The target is vertebrate prefoldin subunit 6.

Target sequence: MAELIQKKLQGEVEKYQQLQKDLSKSMSGRQKLEAQLTENNIVKEELALLDGSNVVFKLLGPVLVKQELGEARATVGKRLDYITAEIKRYESQLRDLERQSEQQRETLAQLQQEFQRAQNAKAPGKA

Starting minibinder: GSGSRRLKLVFRLQTVRLPSMEEAIAFLQELAKEKADKDALVVLAPHPKGGVVARILWEEWEPEQ

Predicted complex (target, then binder):
């Protein structure tokens, strides 16, 4: 009885540890995307202030090519859309991981209590 | 880590201030030679206190953590 509970407890602890690692990775990923969002918004604002006399380039391998301002604005716009969608995906993933982590904590608490009861039943029987 | 890794798209920004348009273009030409395997968007804008600001934007594929 106690050995079966101990094996299950070990498995559930491993699941909880994996959930904590996944949560930390998702939080870090979202934070990095927030920084990218800030940086690309600065570029968007700068591009919005440029007129036809300003110059935008593209590096195509070893070659520097002049690029249209409208294409540059579209490129940055697409980057912002991608980053925003990724942040939303991370937010959904974080909500799911937090829910799973709370459920796993409850499971662990119940199993730890059962394990202690099984151990106490063994110890009083020492005589 | 073990197993296969998925790639994610990461956007990069480098900002450099240069004294003149001529020096900015020379810098970009050298950068293009050093980074010949990467495509990038470059925005040149005048700095309020003189010179030129170059913002170089590119993207990379990185392993997910």
């Amino acid at each position: 009885m106690a050995e079966l509970i101990q094996k299950k407890l070990q498995g559930e602890v491993e699941k909880y540890q994996q959930l904590q690692k996944d949560l930390s990775k998702s939080m870090s990923g979202r934070q990095k995307l927030e920084a990218q969002l800030t940086e690309n918004n600065i570029v968007k604002e700068e591009l919005a202030l440029l007129d036809g006399s300003n110059v935008v380039f593209k590096l195509l391998g070893p070659v520097l090519v002049k690029q249209e301002l409208g294409e540059a604005r579209a490129t940055v716009g697409k980057r912002l859309d991608y980053i925003t969608a990724e942040i939303k995906r991370y937010e959904s993933q974080l909500r799911d991981l937090e829910r799973q982590s709370e459920q796993q904590r409850e499971t662990l608490a119940q199993l730890q209590q059962e394990f202690q009861r099984a151990q106490n039943a063994k110890a009083p029987g020492k005589a | 880590g073990s197993g296969s890794r998925r790639l994610k798209l990461v956007f990069r920004l480098q900002t450099v201030r240069l004294p003149s348009m001529e020096e900015a273009i020379a810098f970009l030409q050298e950068l293009a030679k050093e980074k010949a395997d990467k495509d990038a968007l470059v925005v040149l804008a005048p700095h309020p206190k003189g010179g030129v600001v170059a913002r170089i934007l590119w993207e990379e594929w990185e392993p997910e953590q």

Every structure and outcome described here is computed, and none has been confirmed by experiment.

What does A36T, a substitution in a binder loop, do to the starting design?

It is predicted to be harmless. Alanine and threonine both only graze target G61 and P62, and the loss of binder L31 and L41 contacts with target L59 and T75 carries no evident cost. The starting design remains the template, the best design so far and the base for each trial.

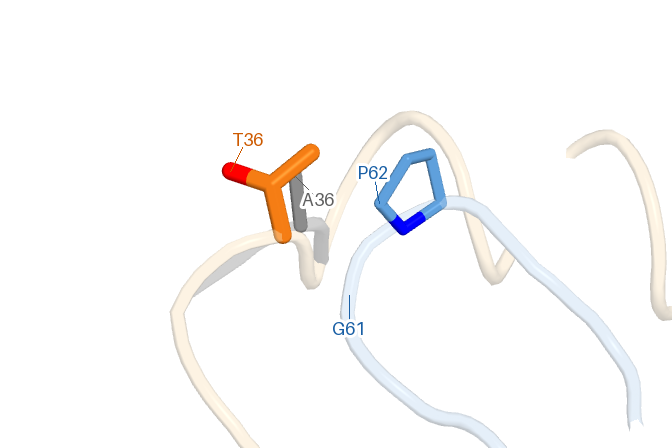
A36T beside target G61 and P62, with the old side chain in gray, the new one in orange and target residues in blue. Throughout, dashed lines are the polar contacts of just the one model drawn; the text follows the consensus of the predictions, so the two can differ.

How does the binder fare with I25E+L57Y, in its helix and third strand?

The modelled interface deteriorates, and the pair is dropped. In the template, binder I25 brushes target L64, while binder L57 rests against target V43 and R79. The variant has no reliable pose. A charge near leucine or a bulky ring in place of L57 could be responsible, but the trial cannot separate them.

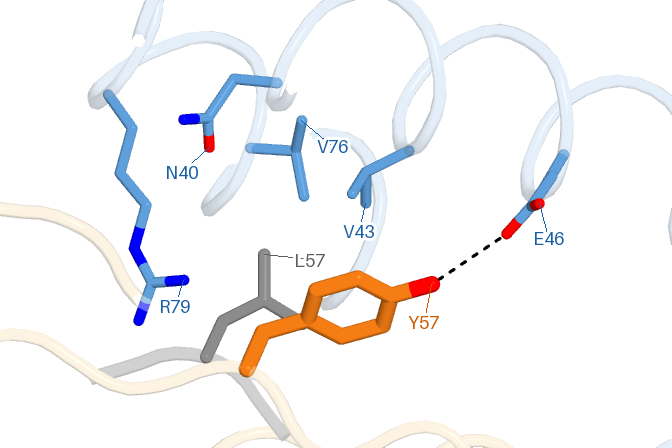
L57Y among target N40, V43, E46, V76 and R79.

What follows from L28Q+D39G+E59L, spread over the helix, a loop and the third strand?

The combination is predicted to be severely damaging. Binder L28 originally lies against target L64, D39 skims target L59, L60 and G61, and E59 has no stable partner. The variant cannot be placed with confidence, so lost hydrophobic packing and a floppier loop are only possible explanations.

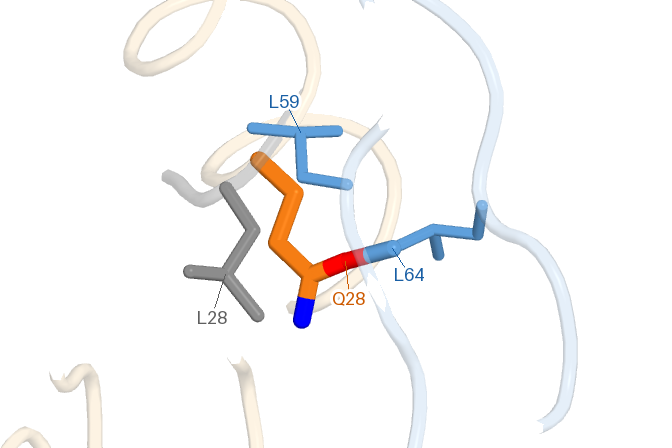
L28Q with target L59 and L64.

What does the helix substitution L28E do alone?

Its predicted effect is negative. Glutamate still reaches target L64, as leucine does, while binder L41 loses target T75. A carboxylate is costly to withdraw from water and gains little from a leucine neighbour, which suggests that position 28 needs a nonpolar side chain.

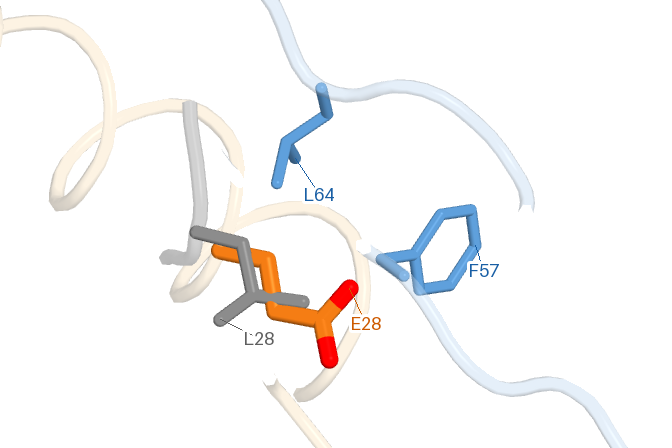
L28E near target F57 and L64.

How does L28H+L44F+L57G, which alters the helix and two strands, compare with the template?

It underperforms badly in silico. The three leucines meet target L64, F57, and V43 with R79, respectively, and L44 also shares a backbone hydrogen bond with target V55. No dependable pose emerges for their replacements. Added polarity, added bulk and a missing side chain may each contribute.

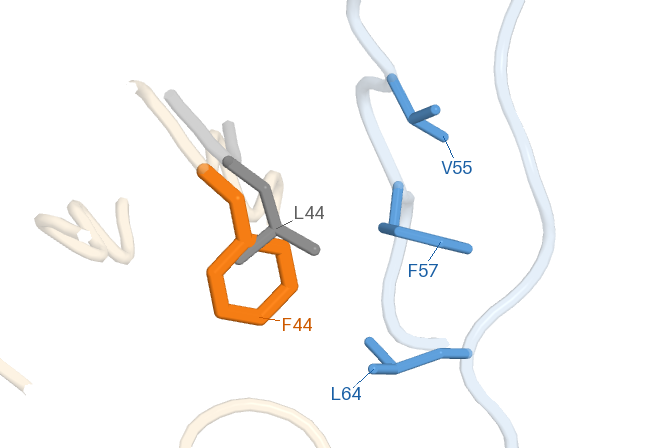
L44F alongside target V55, F57 and L64.

What happens with A32E+A40V+P46Q, in the helix, a loop and the second strand?

The set is predicted to be harmful, so the template stays. Binder A32 sits against target P62, A40 touches target L59 and pairs with its backbone, and P46 just reaches target N54. The new contacts are too uncertain to read, though the two alanines may occupy spaces too tight for larger residues.

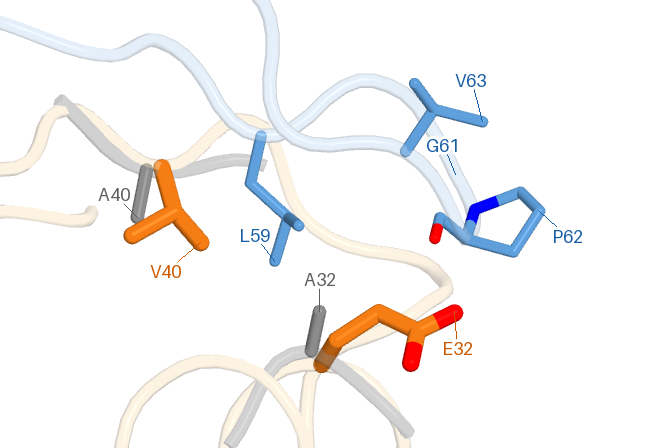
A32E+A40V with target L59, G61, P62 and V63.

What is the effect of V16E+A36P, in the first strand and a loop?

The pair is predicted to be tolerated, without a gain that would change the template. Position 16 has no lasting target contact in either form, and proline, like alanine, only brushes target G61 and P62. Gains elsewhere, including a salt bridge from binder E59 to target R79, may offset lost packing against target V43, L59 and T75.

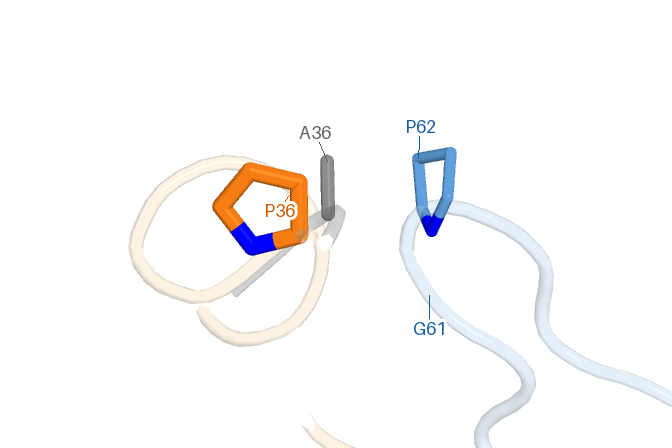
A36P next to target G61 and P62.

How does the design respond to G1M at the binder's amino terminus?

The predicted effect is neutral, and the substitution is not kept. Neither glycine nor methionine holds a steady contact with the target, so the added hydrophobic side chain apparently has nothing to settle against.

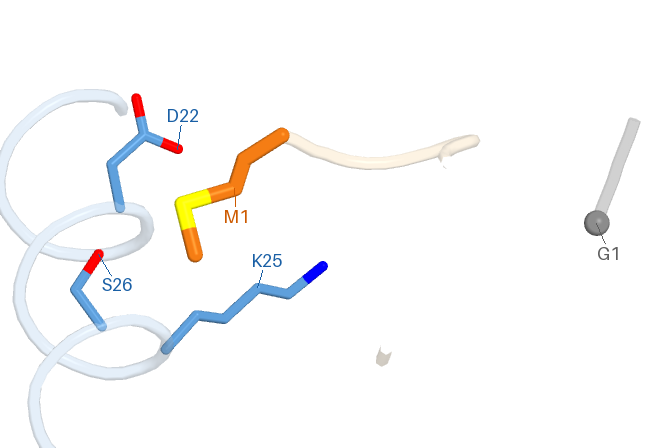
G1M with target D22, K25 and S26, the old binder superimposed on the new pose.

What does V53R do in the third strand?

The modelled interface improves, and this variant becomes the template. Valine has no consistent target partner, whereas arginine forms a salt bridge with target E46, a helix residue that already pairs with binder R55. Its length and positive charge probably let it reach an acidic group that valine cannot use.

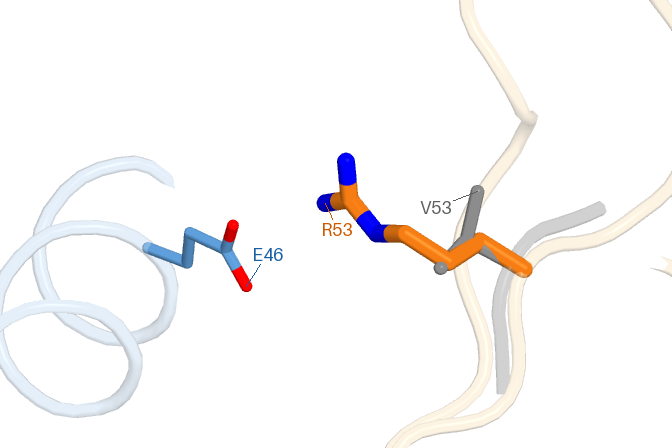
V53R and target E46.

What comes of L9W+R12E+V43D, across the first two strands?

The predicted effect is strongly negative, and the set is discarded. In the template, binder L9 leans on target Y82, R12 has a backbone hydrogen bond to target R79, and binder V43 meets target L47. The variant yields no trustworthy pose. Aspartate facing a leucine is one plausible cause, alongside the large tryptophan and the charge reversal near an arginine.

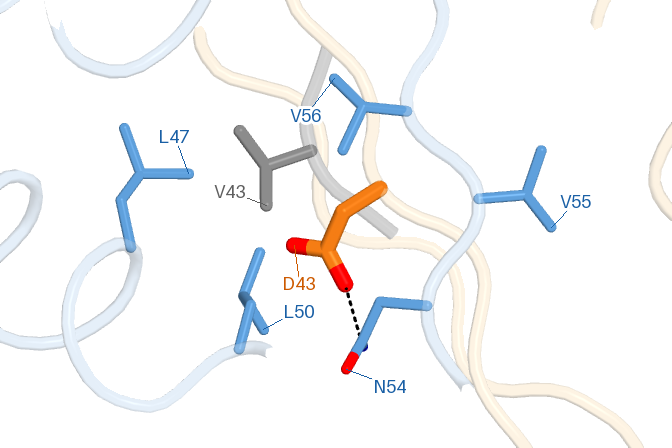
V43D amid target L47, L50, N54, V55 and V56.

How does L9P+V42A, in the same two strands, turn out?

It is predicted to be advantageous, and both substitutions join the template. Proline keeps leucine's contact with target Y82. Alanine retains the backbone hydrogen bond to target F57 but gives up valine's packing against target F57 and L59.

Binder Q29 and A32 now reach target L64 and L59, and D39 gains a backbone hydrogen bond to target R79, although other contacts with target A72 and R79 disappear. A smaller residue at 42 may let the binder helix settle closer, but neither substitution is tested alone.

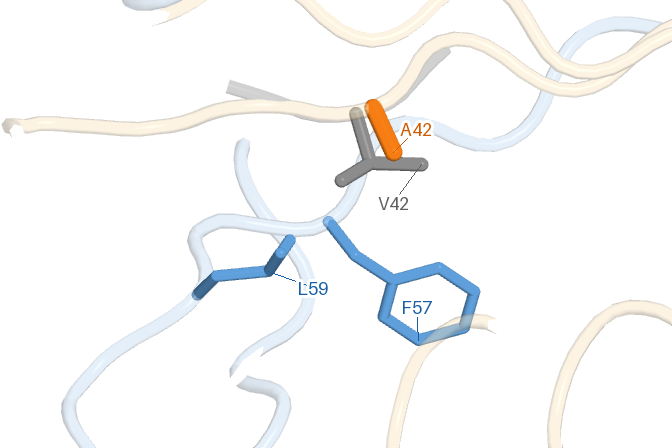
V42A facing target F57 and L59.

What is the result of L13R in the first strand?

It underperforms the template in silico. Arginine preserves leucine's contacts with target E39 and V43 and adds a salt bridge to that glutamate, while binder R55 loses target I42. The new ion pair may not repay the cost of bringing a charge beside a valine and disturbing nearby packing.

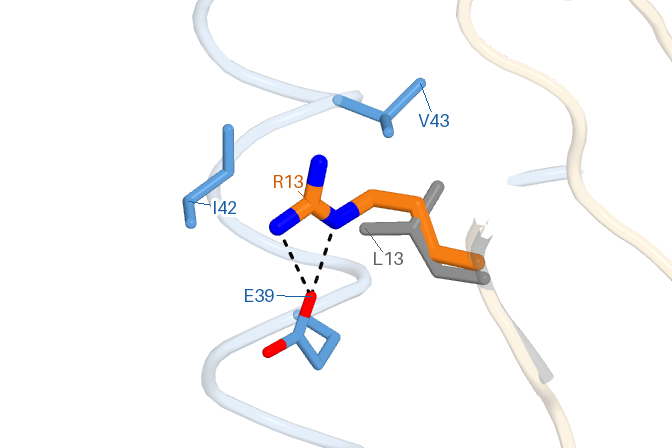
L13R beside target E39, I42 and V43.

Where does L28N+V43I, in the helix and second strand, leave the design?

The modelled interface deteriorates. Asparagine still touches target L64, and isoleucine keeps target L47 and V56 while losing target N54. Among other shifts, binder D39 loses its hydrogen bond and salt bridge to target R79. A polar residue at 28 is a reasonable suspect given L28E, though V43I may share the blame.

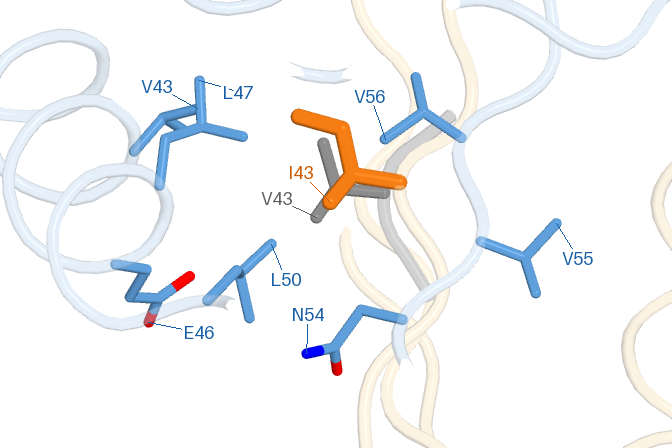
Binder V43I among target V43, E46, L47, L50, N54, V55 and V56.

What does A42L do in the second strand?

It is predicted to be highly damaging, so alanine stays. Leucine keeps the backbone bond to target F57 and adds packing against target F57, L59 and L64. However, binder Q29 and L31 lose target L64 and L59, and the salt bridge from D39 to target R79 breaks. The larger side chain seems to wedge the binder helix away from the target strands, which fits the earlier result with V42A.

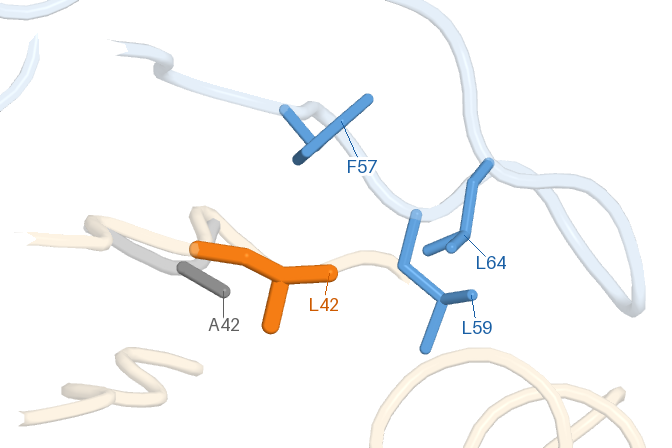
A42L with target F57, L59 and L64.

How does I25V+E59V+E60D, in the helix and third strand, perform?

It outperforms the template in silico and takes its place. Binder V25 rests against target F57, where isoleucine only skims target F57 and L64. Position 59 goes from no stable contact to a light touch on target R79, and position 60 stays unengaged. Binder D39 loses its salt bridge to target R79, and R55 loses target V43. Better seating against target F57 could explain the gain, but the credit cannot be divided.

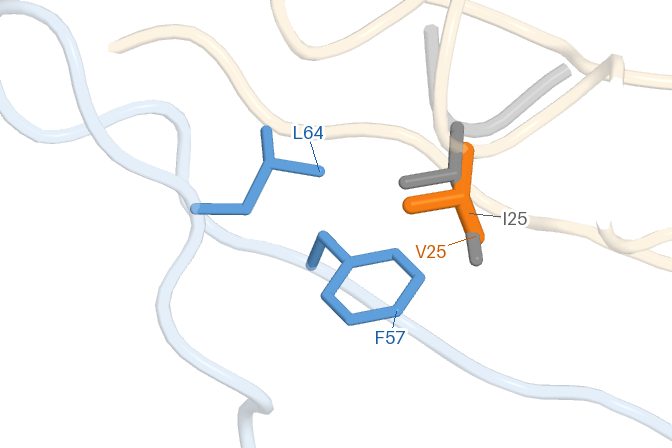
I25V near target F57 and L64.

What follows from F11Y in the first strand?

The modelled interface is about as good as before, and the template keeps phenylalanine. Both rings lie against target R79, Y82 and I83, with the same backbone hydrogen bond to target Q36. The site appears to accept the extra hydroxyl without making use of it.

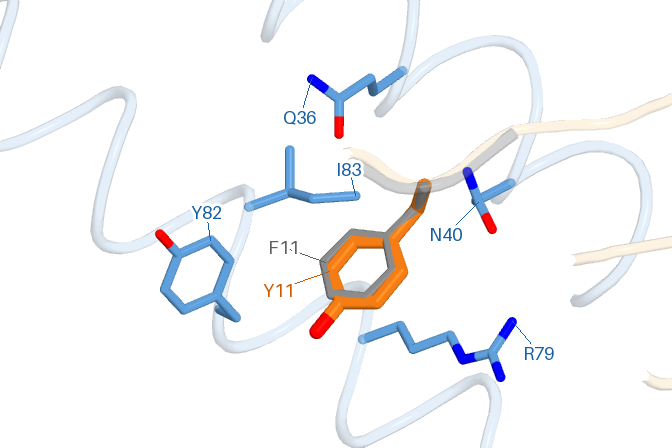
F11Y among target Q36, N40, R79, Y82 and I83.

What does L44F do by itself in the second strand?

It is predicted to be harmful. Phenylalanine keeps both the backbone bond to target V55 and the contact with target F57. Around it, binder V25 loses target F57 and L31 loses target L59, while L28 picks up both. The ring may crowd this hydrophobic cluster into a poorer arrangement.

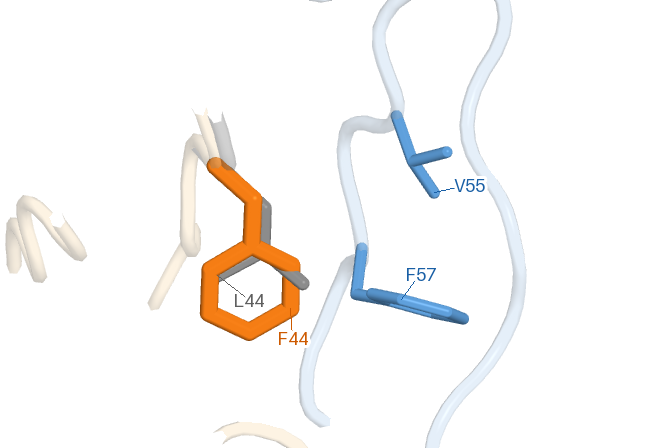
L44F against target V55 and F57.

How does A36I+A45I+Q65R, in a loop, the second strand and the binder's tail, affect the design?

The predicted effect is negative. Position 36 loses its faint contact with target G61. Isoleucine at 45 reaches target E46, whereas alanine only grazes target N54, and arginine at 65 gives up glutamine's contact with target K25. Repulsion from that lysine or crowding at target E46 could matter, but neither is isolated.

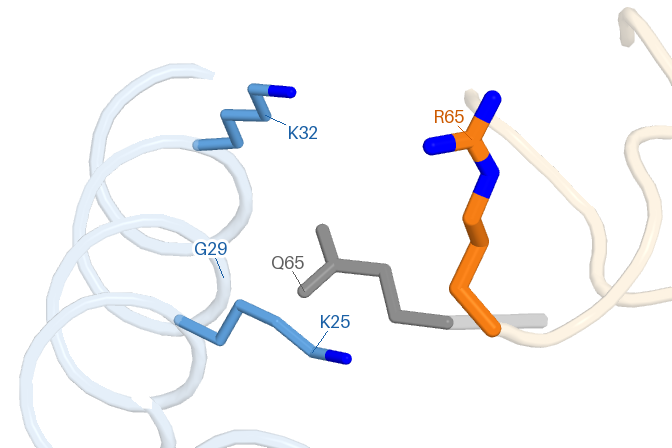
Q65R with target K25, G29 and K32.

What happens with L41W+W58Y, in the second and third strands?

The pair is predicted to be damaging and is not kept. Binder L41 touches target T75, while tryptophan there also spreads over target L47, V56, A72 and V76. Position 58 brushes target R79 either way, and binder D39 gains salt bridges to target K58 and R79. These added contacts do not explain the decline.

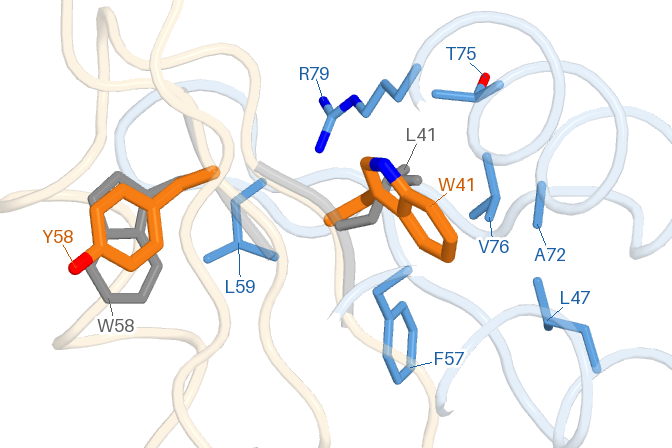
L41W+W58Y with target L47, F57, L59, A72, T75, V76 and R79.

The best design overall carries L9P+I25V+V42A+V53R+E59V+E60D. Its interface is modelled with confidence, and it far outperforms the starting design in silico.

Final sequence: GSGSRRLKPVFRLQTVRLPSMEEAVAFLQELAKEKADKDALAVLAPHPKGGVRARILWVDWEPEQ

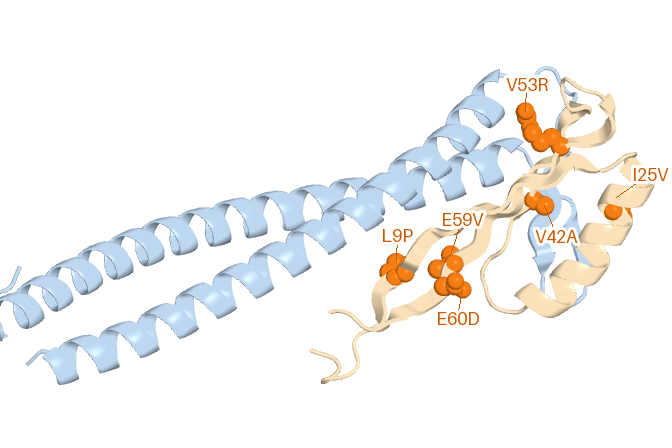
The whole final complex, with the target in pale blue, the binder in pale orange and side chains that differ from the start as orange spheres.

The predictions favor a binder whose positions 40, 42 and 44 pair backbone to backbone with target L59, F57 and V55, using alanine at 40 and 42 and leucine at 44. The binder helix covers target F57, L59, P62 and L64 with V25, L28, Q29, L31 and A32, and the case for a nonpolar side chain is clearest at 28.

Against the target helices, the favored design places an aromatic ring, phenylalanine or tyrosine, at 11 beside target R79, Y82 and I83. Modest nonpolar residues supply further packing: binder P9 on target Y82, L13 and L57 on target V43, L41 on target T75, and binder V43 on target L47 and V56. Positive charge suits positions 53 and 55, where arginines pair with target E46.

The predictions argue against polar residues at 28, arginine at 13, leucine at 42 and phenylalanine at 44. An extra contact or salt bridge is not enough to improve the modelled interface, particularly when it displaces packing nearby.